The target was the SCP2 domain-containing protein of an Alphaproteobacteria bacterium.

Target sequence: MSDANTPNSLLAAAQKTFTEPFGGAITLLVEGGSDKAIRIDGRKTPPVVSAANAGGKADCIWRAAPDILLRAISGERGFESVYVSGQLSICGDMSVVARLNLKQAK

Starting antibody Fv, numbered sequentially along each chain: VH: EVQLVQSGAEVKKPGESLKISCKGSGYRFTWYFLGWVRQMPGKGLEWMGIINPFSDNTRYSPSFQGQVTISADKSISTAYLQWSSLKASDTAMYYCAREHNTFGTLAFWGQGTLVTVSS VL: DIVMTQSPDSLAVSLGERATINCKSSQSLYFDKFGILLLAWYQQKPGQPPKLLIYWAKKRFSGVPDRFSGSGSGTDFTLTISSLQAEDVAVYYCQQGYESPATFGQGTKVEIK

Every structure and outcome here was predicted, and none was measured.

The first candidate, heavy p.Arg28Asn, ranked level with the starting design, which remained the reference (the best design so far). In CDR-H1, Arg28 had formed a salt bridge with target Asp35, whereas the shorter, neutral asparagine made no lasting contact. That charge pair therefore appeared to contribute little.

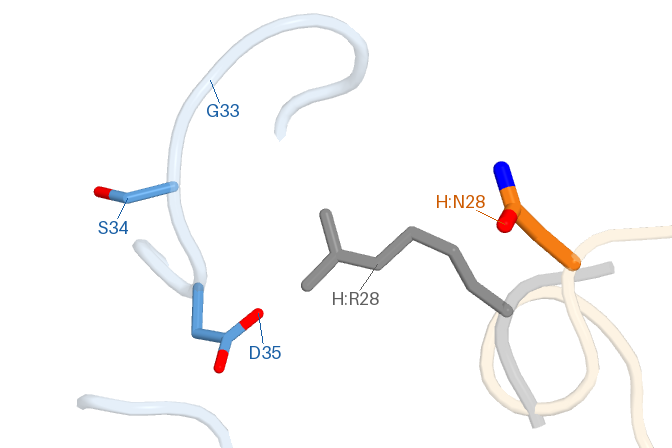
Heavy p.Arg28Asn is shown near target Ser34 and Asp35, with the old side chain gray, the new one orange and the target residues blue. These views use one predicted model apiece and draw its polar contacts as dashes; the text follows the consensus of the predictions, so the two can differ.

Combining heavy p.Phe54Val and p.Arg59His in CDR-H2 left the ranking about the same. Phe54 had lain against target Thr27, Leu29, Ala37, Asn53 and Ala54, while valine reached only Ala54 and Gly55. Histidine gave up the arginine's salt bridges to target Asp59 and Asp93. The contacts did not explain why these losses were tolerated, and neither mutation was kept.

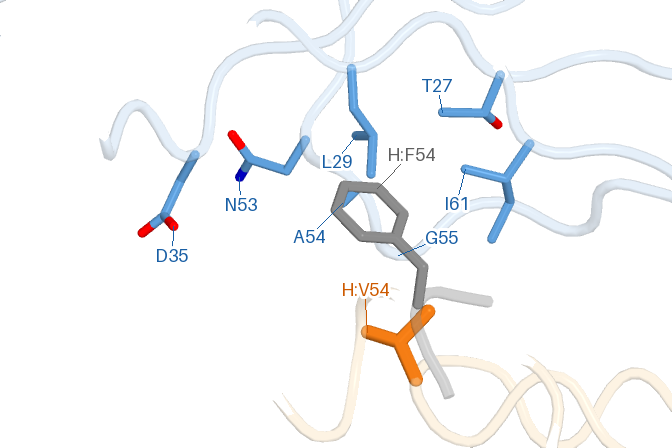
Heavy p.Phe54Val is shown with target Thr27, Leu29, Ala54 and Gly55.

Heavy p.Phe33His with heavy p.Thr102Asp ranked lower than the reference. In CDR-H1, Phe33 had covered target Asp59, Cys60, Ile61, Cys91 and Gly92, but the smaller, more polar histidine retained only Cys91. In CDR-H3, Asp102 hydrogen-bonded to target Tyr83, which threonine had only grazed. Nearby, heavy Asn52 and Ser55 lost their bonds to the backbone of target Ala58. Reduced aromatic packing was a plausible cause, although the mutations were not tested separately.

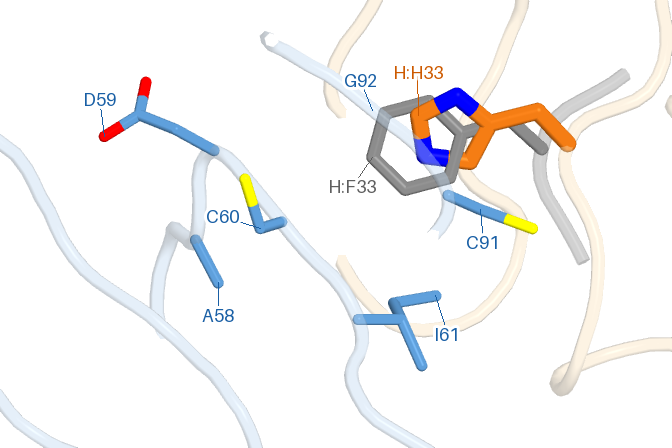
Heavy p.Phe33His is shown with target Cys60, Ile61, Cys91 and Gly92.

Light p.Phe31Lys ranked far lower. This CDR-L1 phenylalanine had rested on target Met94, Val97 and Ala98, a nonpolar helical patch. The candidate could not be placed reliably on the target, so its new contacts were unknown, but a flexible, charged side chain was probably a poor substitute for a ring on that surface.

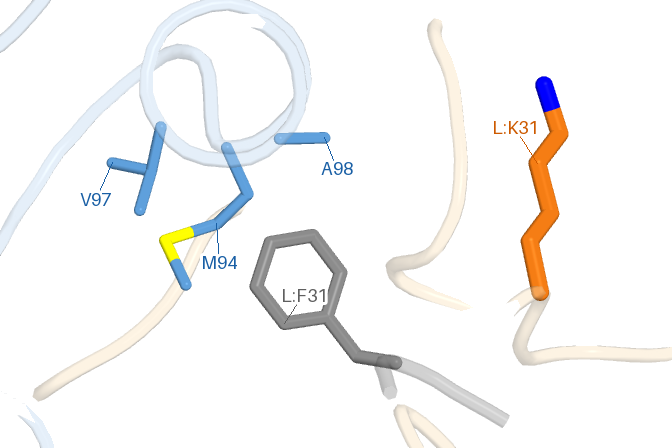
Light p.Phe31Lys is overlaid on the earlier design's pose beside target Met94, Val97 and Ala98.

Also in CDR-L1, light p.Lys33Trp was expected to hurt. Lysine had touched target Phe79, Val97 and Ala98 and hydrogen-bonded to the backbone of Leu100. Tryptophan contacted target Phe79, Val97, Leu100 and Leu102 and bonded to the Val97 backbone instead. The slender lysine and its original bond may have suited this site better than added hydrophobic bulk.

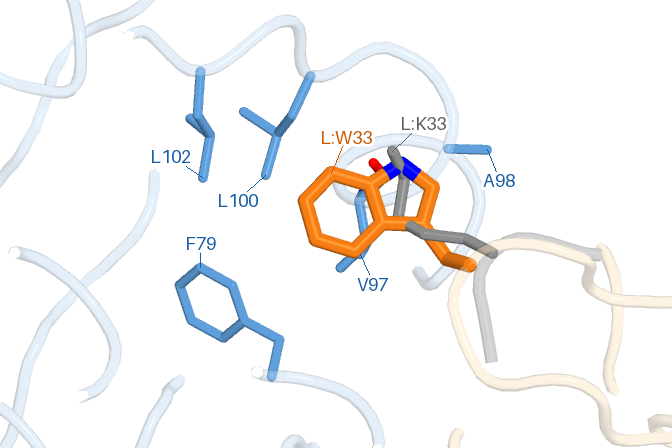
Light p.Lys33Trp is shown among target Phe79, Val97, Leu100 and Leu102.

A candidate carrying heavy p.Trp31Leu and p.Asn57Trp ranked far below the reference. Trp31 in CDR-H1 had packed against target Leu29, Glu31 and Arg63, with a backbone hydrogen bond to Arg63. Asn57 in CDR-H2 had touched target Lys57 and bonded to the Ala58 backbone. No dependable arrangement of the new complex emerged, so the loss of a broad ring, the replacement of a small polar residue, or both could have been responsible.

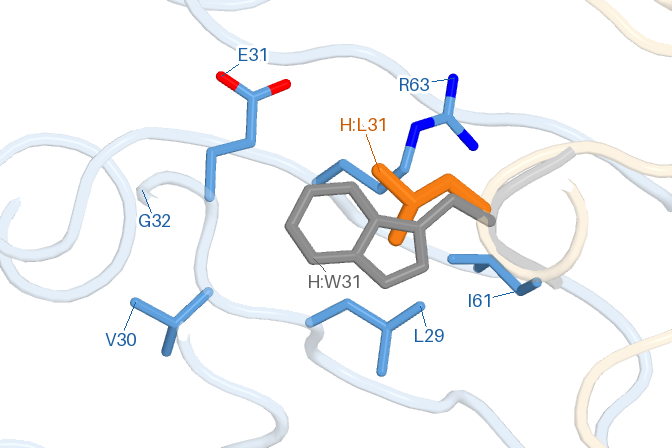
Heavy p.Trp31Leu is shown with target Leu29, Glu31 and Arg63.

Light p.Phe31Tyr made little difference to the ranking and was not adopted. Tyrosine kept the packing on target Met94 and Ala98 and hydrogen-bonded to both backbones, but no longer touched Val97. Together with the lysine result, this suggested that the aromatic ring mattered here and that a hydroxyl offered no net gain.

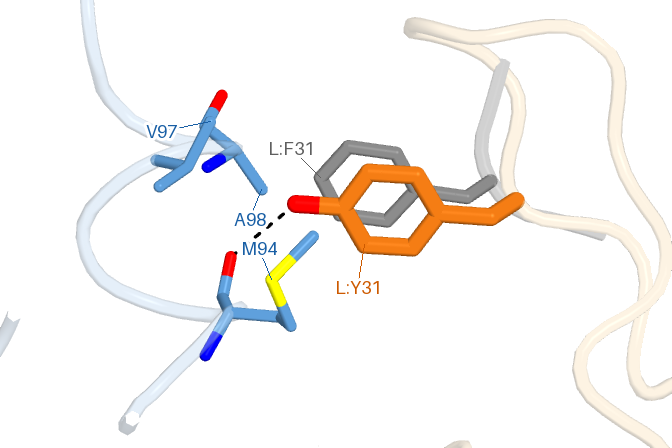
Light p.Phe31Tyr is shown against target Met94, Val97 and Ala98.

With heavy p.Arg28Pro, the ranking was essentially unchanged and the reference stood. Like asparagine, proline removed the salt bridge to target Asp35 and supplied no stable contact in its place. The loop apparently tolerated even a constrained backbone at this position.

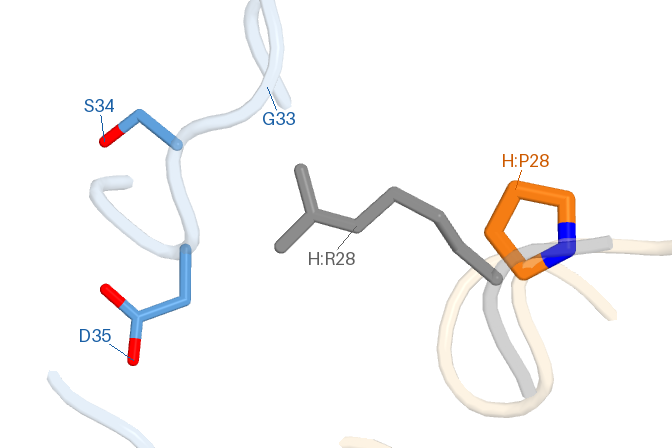
Heavy p.Arg28Pro is shown near target Gly33, Ser34 and Asp35.

Heavy p.Ser55Ala together with light p.Phe34Trp ranked higher, and this candidate became the reference. In CDR-H2, alanine stayed against target Lys57 but lacked the serine's bond to the Ala58 backbone. In CDR-L1, tryptophan kept the phenylalanine's contacts with target Phe79, Glu80, Tyr83, Ile90 and Val97 and lost Met94, while light Ile36 gained contact with target Tyr83. The larger ring may have filled this mostly hydrophobic site better, but neither mutation could be credited alone.

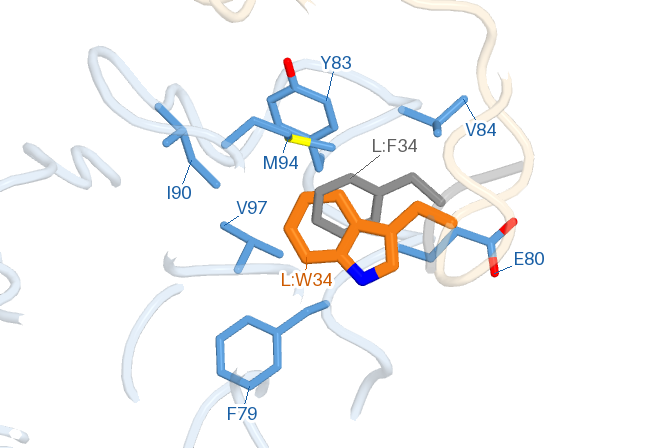
Light p.Phe34Trp is shown among target Phe79, Glu80, Tyr83, Ile90 and Val97.

On that background, heavy p.Arg28Thr was expected neither to help nor to hurt, and it was not retained. The salt bridge to target Asp35 again disappeared with no replacement from the new residue, while heavy Tyr32 gained a hydrogen bond to target Arg63. Three different substitutions had now indicated that the arginine was dispensable.

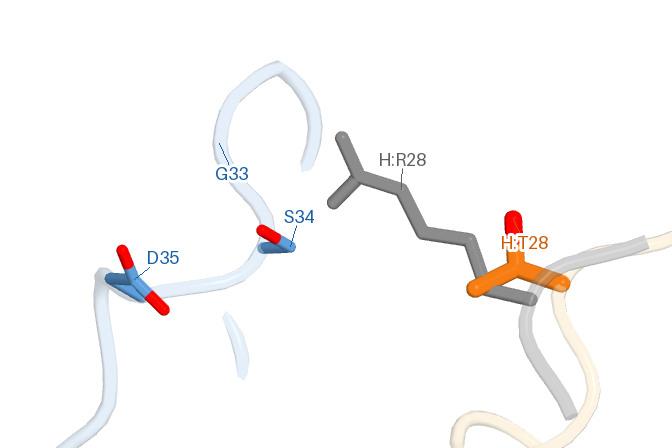
Heavy p.Arg28Thr is shown beside target Gly33, Ser34 and Asp35.

Light p.Ser100Tyr ranked higher and was carried into the reference. The CDR-L3 serine had made no persistent contact, whereas tyrosine packed against target Gly92 and Asp93 and hydrogen-bonded to the Gly92 backbone. Heavy Asn52 also gained contact with target Ile61. The longer side chain probably helped by spanning a gap to a target loop where glycine left the backbone accessible.

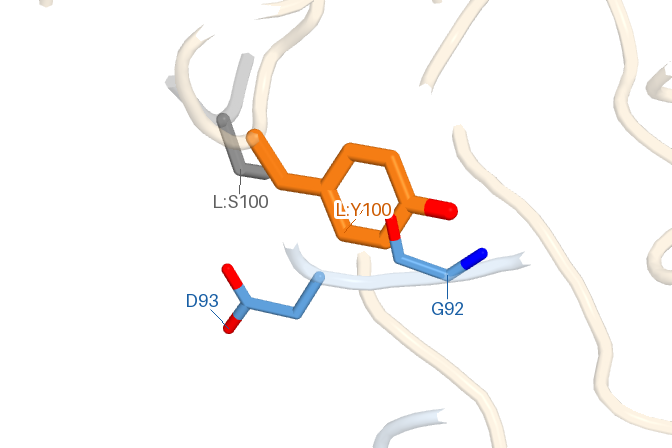
Light p.Ser100Tyr is shown with target Gly92 and Asp93.

Pairing heavy p.Arg28Pro with heavy p.Asn57Gln produced a far lower ranking. Proline again gave up target Asp35. Glutamine preserved the asparagine's contact with target Lys57 and its bond to the Ala58 backbone, and added packing on Ala58, but heavy Ala55 lost touch with target Lys57. Because proline alone had been neutral on an earlier reference, the longer amide was the likelier cause, although these modest contact changes did not account for the size of the drop.

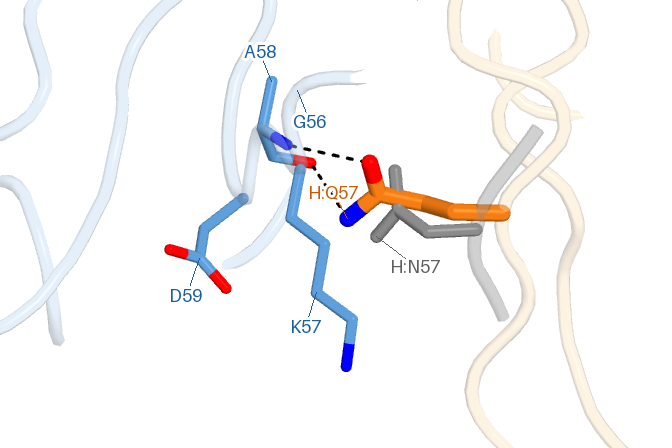
Heavy p.Asn57Gln is shown beside target Lys57, Ala58 and Asp59.

Heavy p.Phe103Gly ranked far higher and gave the new reference. In the preceding one, this CDR-H3 phenylalanine had packed against target Tyr83, Ile90, Met94 and Val97. With the ring gone, heavy Gly103 and Asn101 both formed backbone-to-backbone hydrogen bonds with target Ile90, a strand residue. Heavy Thr102 settled against target Tyr83 and took over a backbone bond to it from heavy Asn101. The small, flexible glycine seemed to let the loop pair with the strand, outweighing the lost packing.

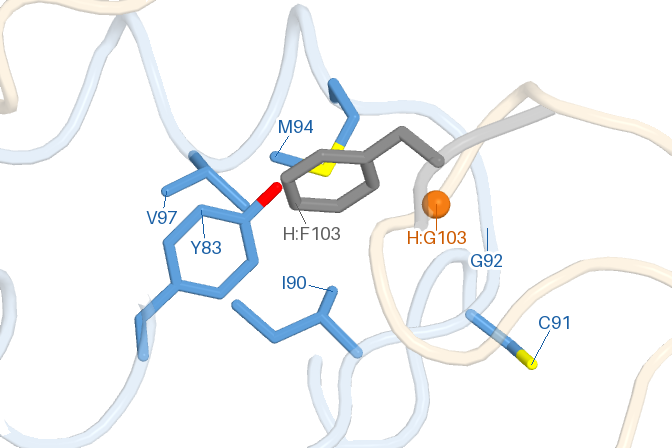
Heavy p.Phe103Gly is shown with target Tyr83, Ile90, Met94 and Val97.

In the same loop, heavy p.Glu99Tyr was expected to hurt. Glutamate had hydrogen-bonded to the backbone of target Gly92, whereas tyrosine only leaned on Cys91. Heavy Tyr32, Phe33 and Phe54 lost contact with target Cys91, Cys60 and Ile61, respectively. The ring may thus have displaced its neighbours as well as removing a polar anchor.

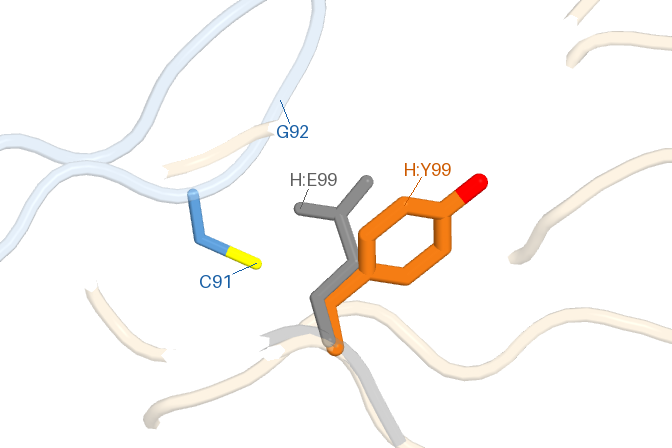
Heavy p.Glu99Tyr is shown next to target Cys91 and Gly92.

The candidate with heavy p.Gly103Arg ranked far lower. Arginine merely brushed target Tyr83 and Ile90, and the backbone bonds from heavy positions 101 and 103 to Ile90 both disappeared. This supported the inference that a bulky side chain here kept CDR-H3 from pairing with the strand.

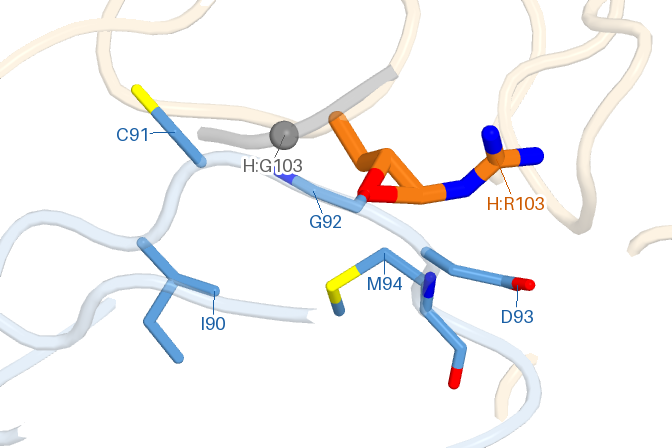
Heavy p.Gly103Arg is shown near target Ile90, Cys91 and Met94.

Heavy p.Phe33Leu combined with heavy p.Gly103Pro also ranked far below the reference. Leucine kept target Ile61 and Cys91 but lost Asp59, Cys60 and Gly92. Proline touched target Ile90, Cys91 and Met94 without making the glycine's backbone bond to Ile90, consistent with its lack of an amide hydrogen. Heavy Thr102 also lost its bond to target Tyr83. Either mutation could have contributed to the decline.

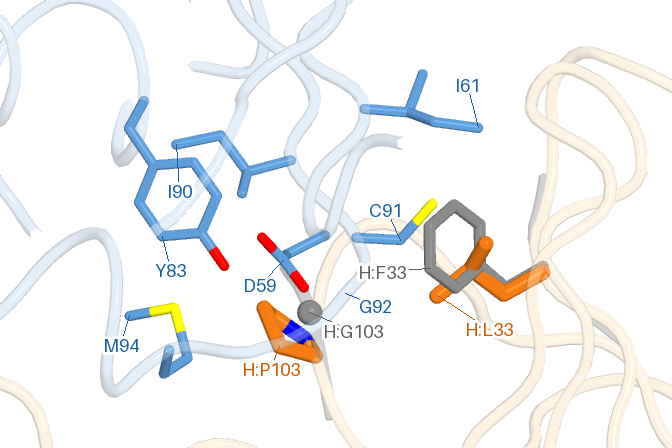
Heavy p.Phe33Leu and p.Gly103Pro are shown with target Ile61, Tyr83, Ile90, Cys91 and Met94.

The best design overall carried heavy p.Ser55Ala and p.Phe103Gly with light p.Phe34Trp and p.Ser100Tyr. It ranked far higher than the start, and its interface was predicted with confidence.

Final sequence: VH: EVQLVQSGAEVKKPGESLKISCKGSGYRFTWYFLGWVRQMPGKGLEWMGIINPFADNTRYSPSFQGQVTISADKSISTAYLQWSSLKASDTAMYYCAREHNTGGTLAFWGQGTLVTVSS VL: DIVMTQSPDSLAVSLGERATINCKSSQSLYFDKWGILLLAWYQQKPGQPPKLLIYWAKKRFSGVPDRFSGSGSGTDFTLTISSLQAEDVAVYYCQQGYEYPATFGQGTKVEIK

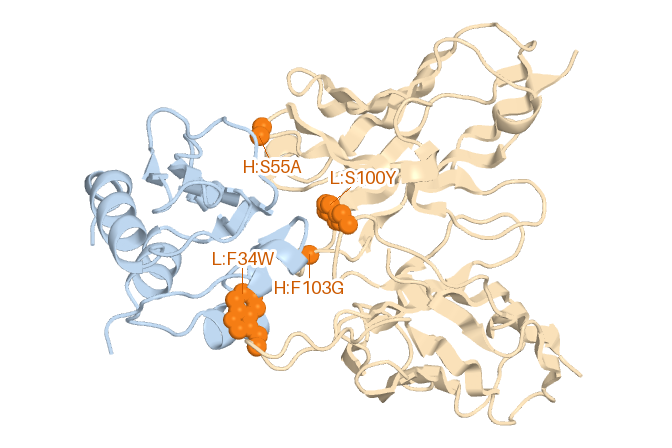
The whole final complex is shown with the target pale blue, the binder pale orange and the side chains that differ from the start as orange spheres.

The predictions favored a binder that hydrogen-bonded to the target's backbone and flanked those bonds with aromatic packing. Glycine at heavy 103 suited pairing with target Ile90, while heavy Glu99 and light Tyr100 engaged the target's Gly92–Asp93 loop. The target's helical surface favored phenylalanine or tyrosine at light 31, and lysine over tryptophan at light 33. Paired mutations gave less direct support for aromatic rings at heavy 31 and 33, asparagine at heavy 57 beside target Ala58, and light Trp34 together with heavy Ala55.

The salt bridges from heavy 28 and 59 appeared optional, as did the ring at heavy 54. By the same predictions, the changes to avoid were a bulky residue (and possibly proline) at heavy 103, lysine at light 31, and large rings in place of the hydrogen-bonding side chains at heavy 99 and light 33.